Designing a minibinder against a YlxR domain-containing protein

Target sequence: MTSGPIPKRPLRGMRSAPPMLPQGKLENGGQAAPLRTCVGCRVRTVKSELLRLVVVGSEIVPDQRGRLQGRGAYLHRALSCLELAERRRAFPRSFRVAGVLDLACLRAHLVGLDAE

Starting binder sequence: PEYTVLTEEERRELIRLMRKFYRDVREAYEEFREGKLPDLSVTARHEGESIFIFMFRKNVIIVLKVGGRTITLRISRELFERIYEEVRRLAEQ

Computed backbone of the complex, before any changes:
């Protein structure tokens, strides 16, 4: 994308439309790095920068070690992204569940990180 | 953020659930203590009861799910370690 913000192609629907990140995986030292989208802010980035989330019962649980089975959703390790996901009702859609999901565990985790 | 002052009920429920899920708690804690993981993370659930433990630099966040209730505790690492040692003794007798 050009770095000249004044001459615009703004009607393409973005502040920019730089080429999006490469589709699929990025190469990193000869290994591909998978990409995922934060369900809060909708930014696509390398998977390792995001916290994986799964549903256990009716609860959304952080899966920092990647060992929990189930459909995964991904979120930046930031309370602001949790708030965005809540406002956008992203969790029921991402996990394809109809009921109310309990966020107490995830919120406690993010609060603990923020306090460090 | 201040630490939770544990009531007798909260301490009893915490110990009970740490014993119920002792294998998961022990495995994660030993890996953390040995320096293999930068953070402790425990997730265990059985028959409608759950325990989640997240250890950070100076504090431990614990979430207990019992009988439809959610109990969230924030305690020091020192207190967690004392409780863990009590649990270990009880579980390994």
């Amino acid at each position: 994308m050009t770095s000249g913000p004044i001459p615009k192609r703004p009607l393409r629907g973005m502040r920019s439309a730089p080429p999006m990140l490469p589709q699929g995986k990025l190469e990193n030292g000869g290994q591909a790095a998978p990409l995922r989208t934060c369900v809060g802010c909708r930014v696509r980035t390398v998977k390792s920068e995001l916290l994986r989330l799964v549903v256990v019962g009716s609860e959304i649980v952080p899966d920092q070690r990647g060992r929990l089975q189930g459909r995964g959703a991904y979120l930046h390790r930031a309370l602001s992204c949790l708030e965005l996901a809540e406002r956008r009702r992203a969790f029921p859609r991402s996990f394809r569940v109809a009921g109310v999901l309990d966020l107490a565990c995830l919120r406690a985790h993010l609060v603990g990180l923020d306090a460090e | 953020p201040e630490y939770t002052v544990l009531t007798e009920e909260e301490r009893r429920e915490l110990i009970r659930l740490m014993r119920k899920f002792y294998r998961d708690v022990r495995e994660a804690y030993e890996e953390f203590r040995e320096g293999k993981l930068p953070d402790l993370s425990v997730t265990a659930r059985h028959e409608g009861e759950s325990i989640f433990i997240f250890m950070f630099r100076k504090n431990v966040i614990i979430v207990l799910k019992v009988g439809g209730r959610t109990i969230t505790l924030r305690i020091s690492r020192e207190l967690f370690e004392r409780i863990y040692e009590e649990v270990r003794r009880l579980a390994e007798q």

All structures and binding outcomes here come from computation, not from measurement.

1. What happens when the binder takes two swaps, D to S at position 39 and T to F at position 43? The variant is predicted to bind far more tightly and becomes the running best. On the first strand, T43 packs against only the target's V61, whereas F43 also reaches V56, E59 and C105, plausibly burying more nonpolar surface. In the preceding loop, S39 hydrogen-bonds to the target's Q64, which D39 only grazes. This comparison cannot divide the credit, and both swaps carry forward.

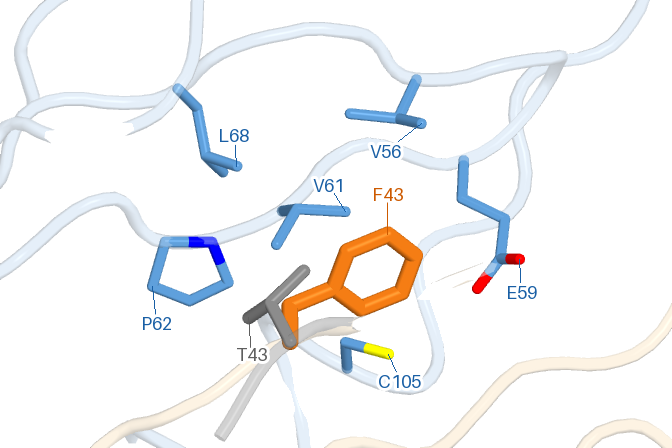
T to F at position 43, with the old side chain gray, the new one orange, and target residues including V56, E59, V61 and C105 blue. The close-ups each come from a single predicted structure, whose polar contacts are dashed; a bond that most other predictions lack is treated as absent in the text.

2. How does the binder fare with F to G at position 56 and I to Y at position 61? The pair is predicted to be neutral and is not kept. Glycine gives up the second strand's packing of F56 against the target's L113. On the third strand, Y61 retains isoleucine's contacts with the target's A108 and G112 and adds a hydrogen bond to E116. A loss and a gain may be cancelling.

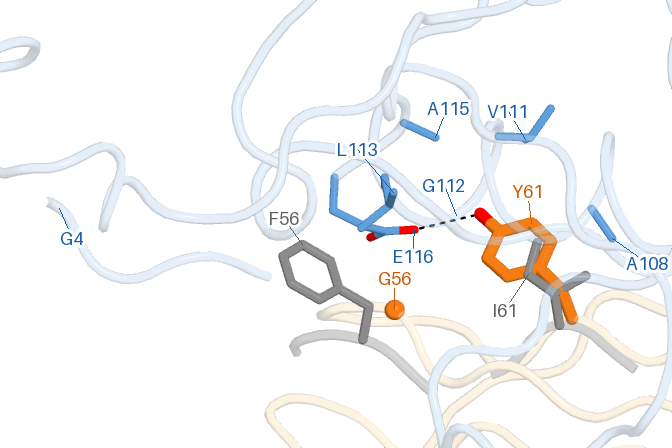
I to Y at position 61 and F to G at position 56, near target A108, G112, L113 and E116.

3. What does R to P at position 45 do? Predicted binding becomes much weaker, so R45 stays. This first-strand arginine only brushes the target's V56, G57 and E59, and proline makes no lasting contact. Such light contacts hardly explain the loss. More likely, proline, which lacks a backbone NH, distorts the strand, and nearby F43 does lose its contact with the target's E59.

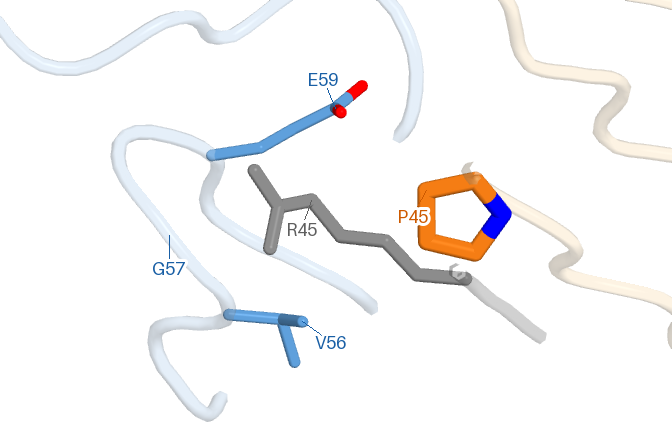
R to P at position 45, beside target V56, G57 and E59.

4. What about P to Q at position 1? Predicted binding is essentially unchanged, and the running best stands. Glutamine rests against the target's A115, which proline scarcely reaches, but a contact at a presumably mobile chain end seems to count for little.

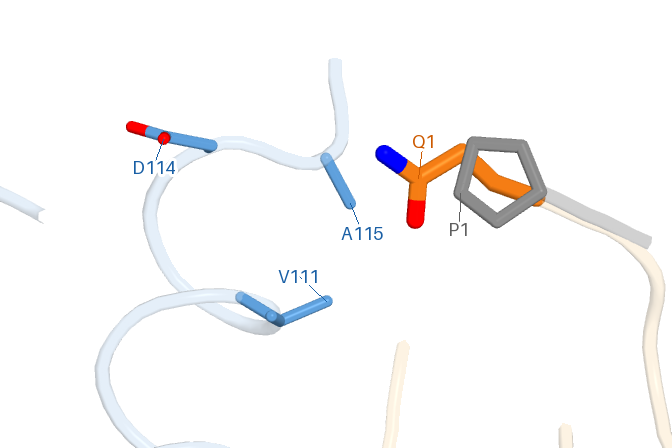
P to Q at position 1, with target V111, D114 and A115.

5. What follows from A to F at position 28 together with V to A at position 63? The combination is predicted to be strongly deleterious and is dropped. In the running best, A28 on the first helix lies against the target's R65, and V63 on the third strand meets the target's A104 and C105. The variant cannot be placed reliably, so its contacts are unknown. Crowding at 28, a cavity at 63, or both could be responsible.

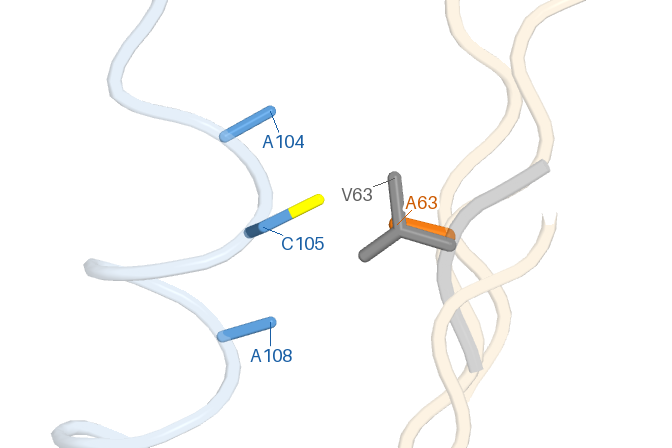
V to A at position 63, with target A104, C105 and A108.

6. How does F to W at position 56 compare with the running best? It is predicted to bind about as tightly, and F56 remains. Either ring packs against the target's L113, and the larger one gains no further steady partner.

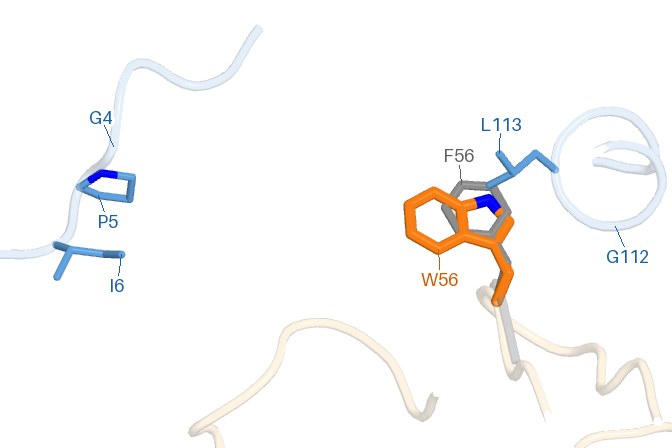
F to W at position 56, near target G112 and L113.

7. And F to E at position 56? This swap is also predicted to be neutral and is not adopted. Glutamate only skims the target's L113, which suggests that the ring's packing there contributes little.

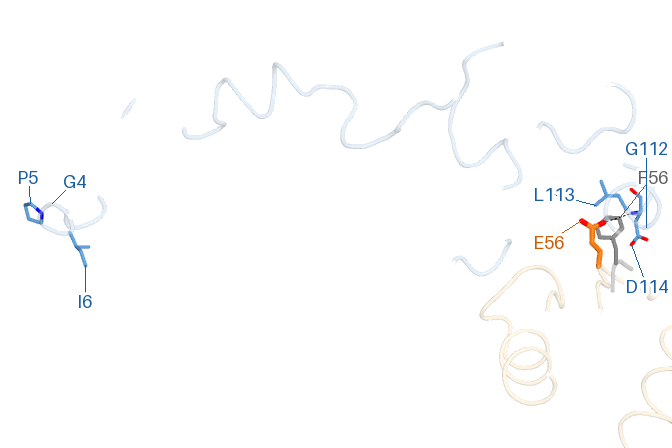
F to E at position 56, near target G112, L113 and D114.

8. What is the effect of V to H at position 42? The variant is predicted to bind far more weakly, so V42 stays. Both side chains at this first-strand site merely graze the target's R65. Elsewhere, the binder's A28 loses its packing against R65, and its E31 loses a salt bridge to the target's R67. Replacing a strand-favoring valine with a larger polar ring may shift the helix carrying those binder residues.

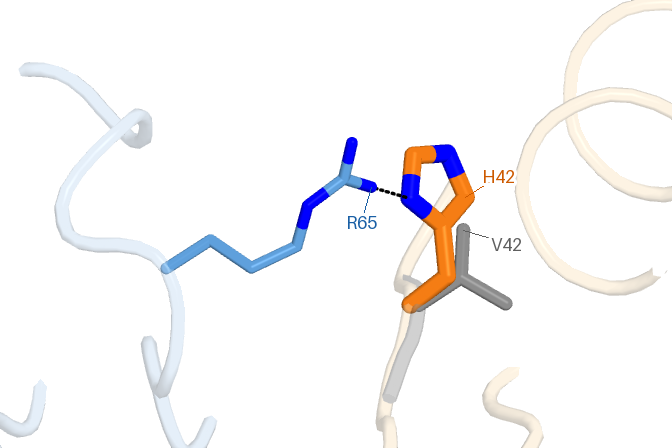
V to H at position 42, with target R65.

9. What comes of F to I at position 43? The swap is predicted to be highly deleterious, and F43 is retained. Isoleucine holds on to the target's V61 but loses V56, E59 and C105, leaving the footprint of the original threonine. Hydrophobicity alone appears insufficient: this patch seems to need the ring's reach and breadth.

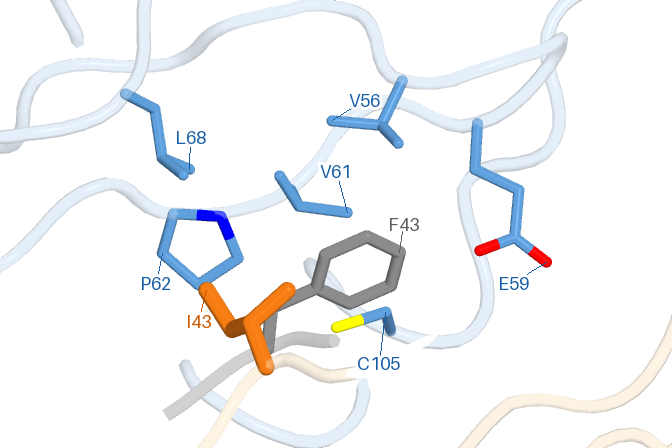
F to I at position 43, among target V56, E59, V61 and C105.

10. How does the binder respond to F to M at position 52? Much weaker binding is predicted, and the swap is discarded. From the second strand, F52 packs against the target's P62, C105 and H109, while methionine misses H109. The binder's F43 also loses the target's E59 and C105, so the rigid ring may both cover the target and brace its neighbor.

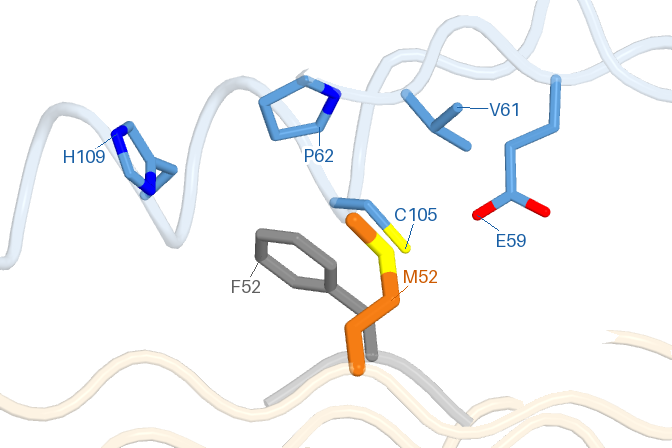
F to M at position 52, with target P62, C105 and H109.

11. What does F to Q at position 56 bring? Predicted binding stays about level, leaving the running best in place. Glutamine trades packing against the target's L113 for glancing contact with L113 and E116, and the binder's N59 gains a backbone hydrogen bond to that glutamate. Again, a ring seems optional here.

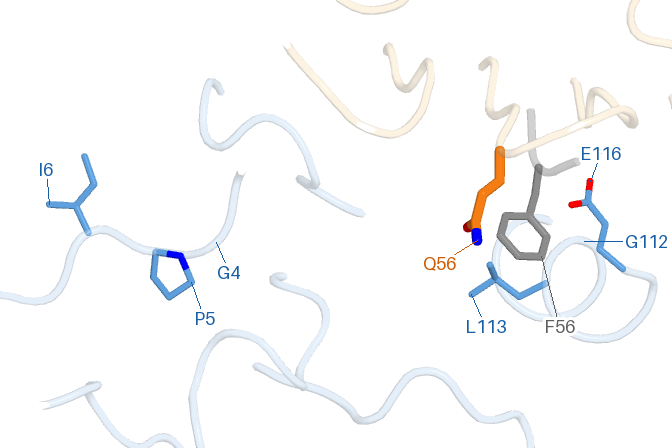
F to Q at position 56, near target L113 and E116.

12. What happens with F to L at position 54? The variant is predicted to bind more weakly, so F54 stays. This second-strand ring spans H109, G112 and L113 on the target's helix, whereas leucine keeps only H109. A broad, flat side chain probably covers the shallow surface around the glycine better.

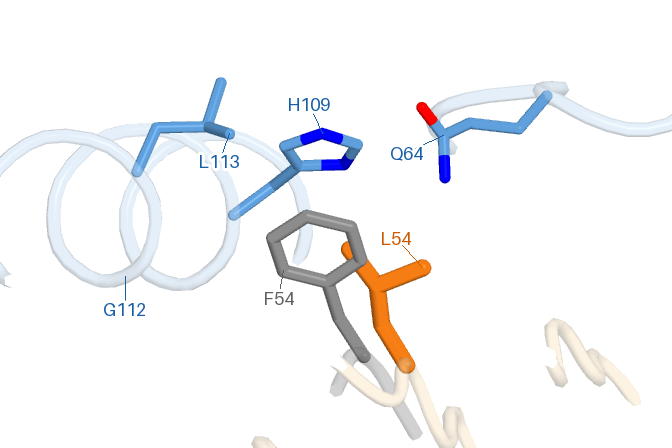
F to L at position 54, against target H109, G112 and L113.

13. How do K to V at position 65 and T to W at position 70 fare together? They are predicted to weaken binding greatly, and neither is kept. K65, on the third strand, lies against the target's E59 and forms a salt bridge with D102. T70, on the fourth, lightly touches the target's D102 and A104. No dependable model of the bound variant emerges, so lost charge pairing and added bulk are only possible explanations.

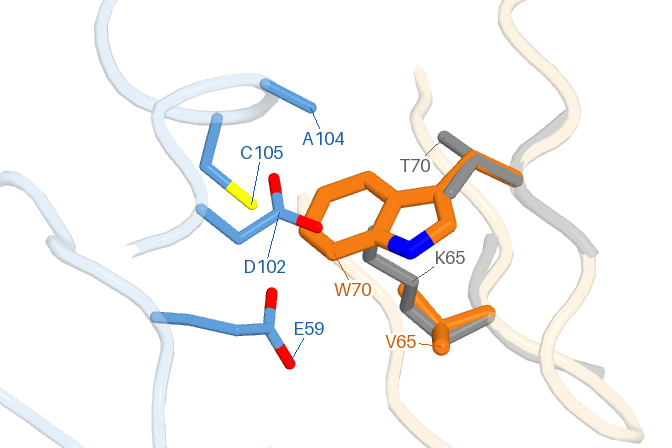
T to W at position 70 and K to V at position 65, overlaid on the running best's pose near target E59, D102 and A104.

14. What about F to R at position 43 with I to E at position 61? The prediction is strongly deleterious, and the running best holds. F43 covers the patch around the target's V61, and the binder's I61 meets the target's A108 and G112. How the variant would sit is uncertain. Burying charges on these largely nonpolar surfaces is probably costly, though neither swap can be singled out.

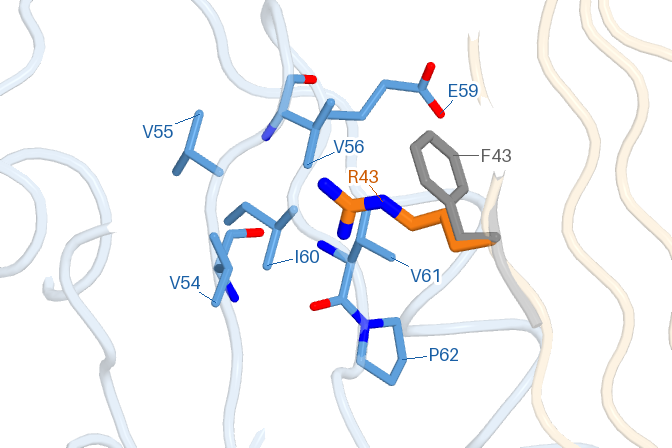
F to R at position 43, overlaid on the running best's pose near target V56, E59 and V61.

15. What results from E to Y at position 31 and F to H at position 54? This variant is predicted to bind much more weakly and is set aside. On the first helix, Y31 replaces salt bridges to the target's R65 and R67 with packing against R65. H54 still touches the target's H109 and L113 and hydrogen-bonds to H109, but loses G112. Contacts around the binder's S39 also rearrange. The cost could come from lost charge, a more polar ring at 54, or both.

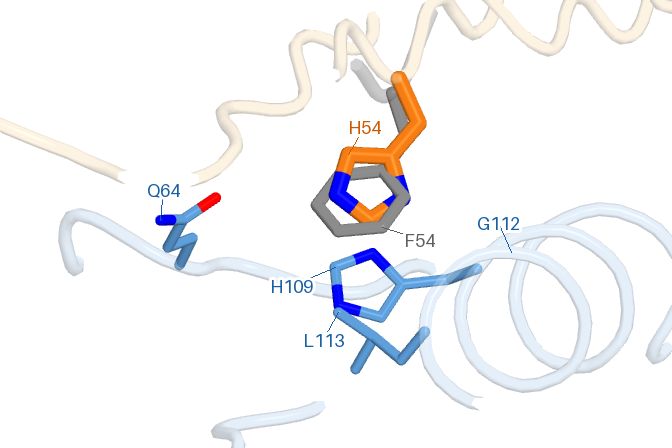
F to H at position 54, with target H109, G112 and L113.

16. How about E to W at position 31 with R to N at position 57? Together they are predicted to be neutral, and neither carries forward. W31 packs against the target's R65 and R67 in place of the salt bridges, while loop residue 57 loses a faint contact with the target's E116. Tryptophan's broad ring suits arginine and may compensate for the missing charge.

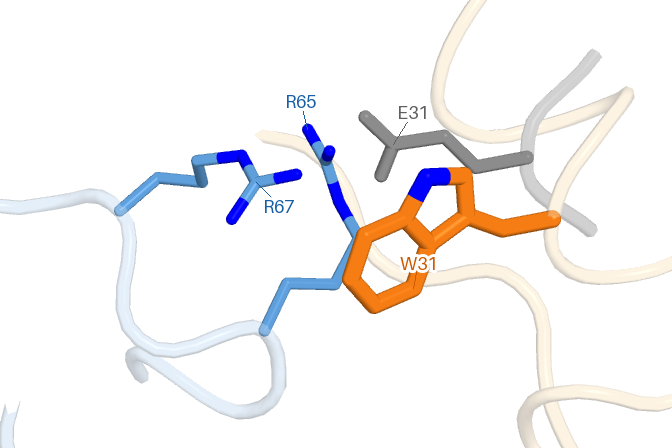
E to W at position 31, beside target R65 and R67.

17. What does I to Y at position 61 do alone? It is predicted to be beneficial, and this variant becomes the running best. Isoleucine contacts the target's A108 and G112, whereas tyrosine lies against V111 and G112, perhaps fitting that helix face better. The same swap appears in neutral variant 2, which suggests that glycine at 56 offsets its benefit there, possibly by loosening the strand.

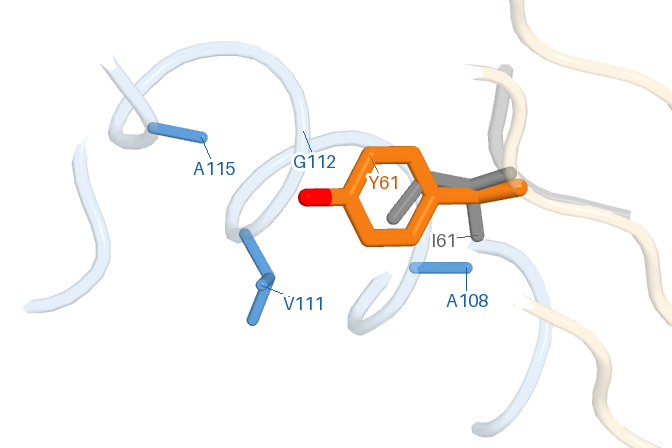
I to Y at position 61, with target A108, V111 and G112.

18. What happens with F to K at position 43 and Y to M at position 61? Binding is predicted to be far weaker, so both rings stay. K43 forms a salt bridge with the target's E59 and touches V61 and C105, but loses V56. M61 contacts the target's A108 and G112, giving up V111. The new charge pair apparently cannot make up for the lost rings, though each swap's share is unknown.

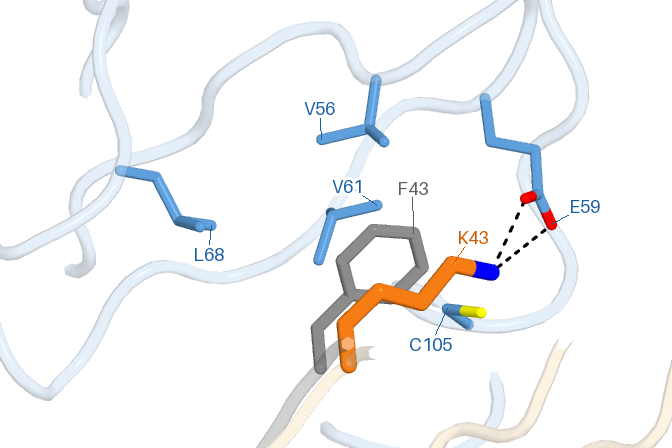
F to K at position 43, among target V56, E59, V61 and C105.

The best design overall is variant 17, carrying D to S at position 39, T to F at position 43 and I to Y at position 61. It is predicted to bind far more tightly than the starting binder, with a confidently modelled interface.

Final binder sequence: PEYTVLTEEERRELIRLMRKFYRDVREAYEEFREGKLPSLSVFARHEGESIFIFMFRKNVYIVLKVGGRTITLRISRELFERIYEEVRRLAEQ

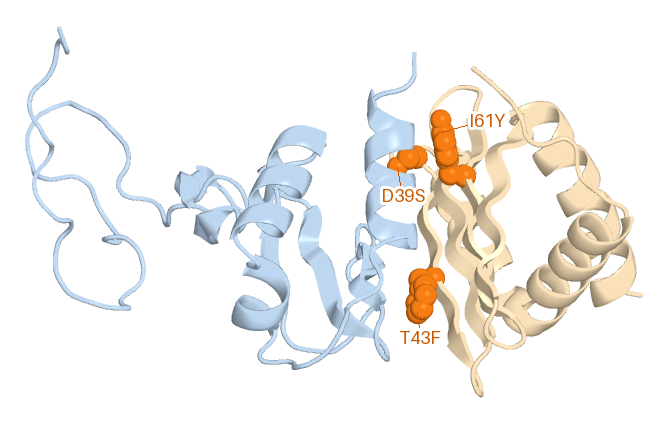
The whole final complex, with the target pale blue, the binder pale orange, and side chains that differ from the start as orange spheres.

Against this target, the predictions favor a sheet bearing aromatic side chains: F43 over the target's V56, V61 and C105, F52 against its P62, C105 and H109, and F54 and Y61 along its helix from H109 to L113. At each of these binder positions, a ring does better than the aliphatic alternative tested alone.

Around that core, the favored design pairs E27 and E31 with the target's R65 and R67, K65 with the target's D102, and S39 with the target's Q64, while A28 and V63 add compact packing. Their individual contributions are not isolated. Position 1 tolerates glutamine, and position 56 accepts aromatic, polar or acidic side chains. The predictions argue against proline at 45 and histidine at 42 and, less certainly because the swaps come in pairs, against charges at 43 or 61 and glycine at 56.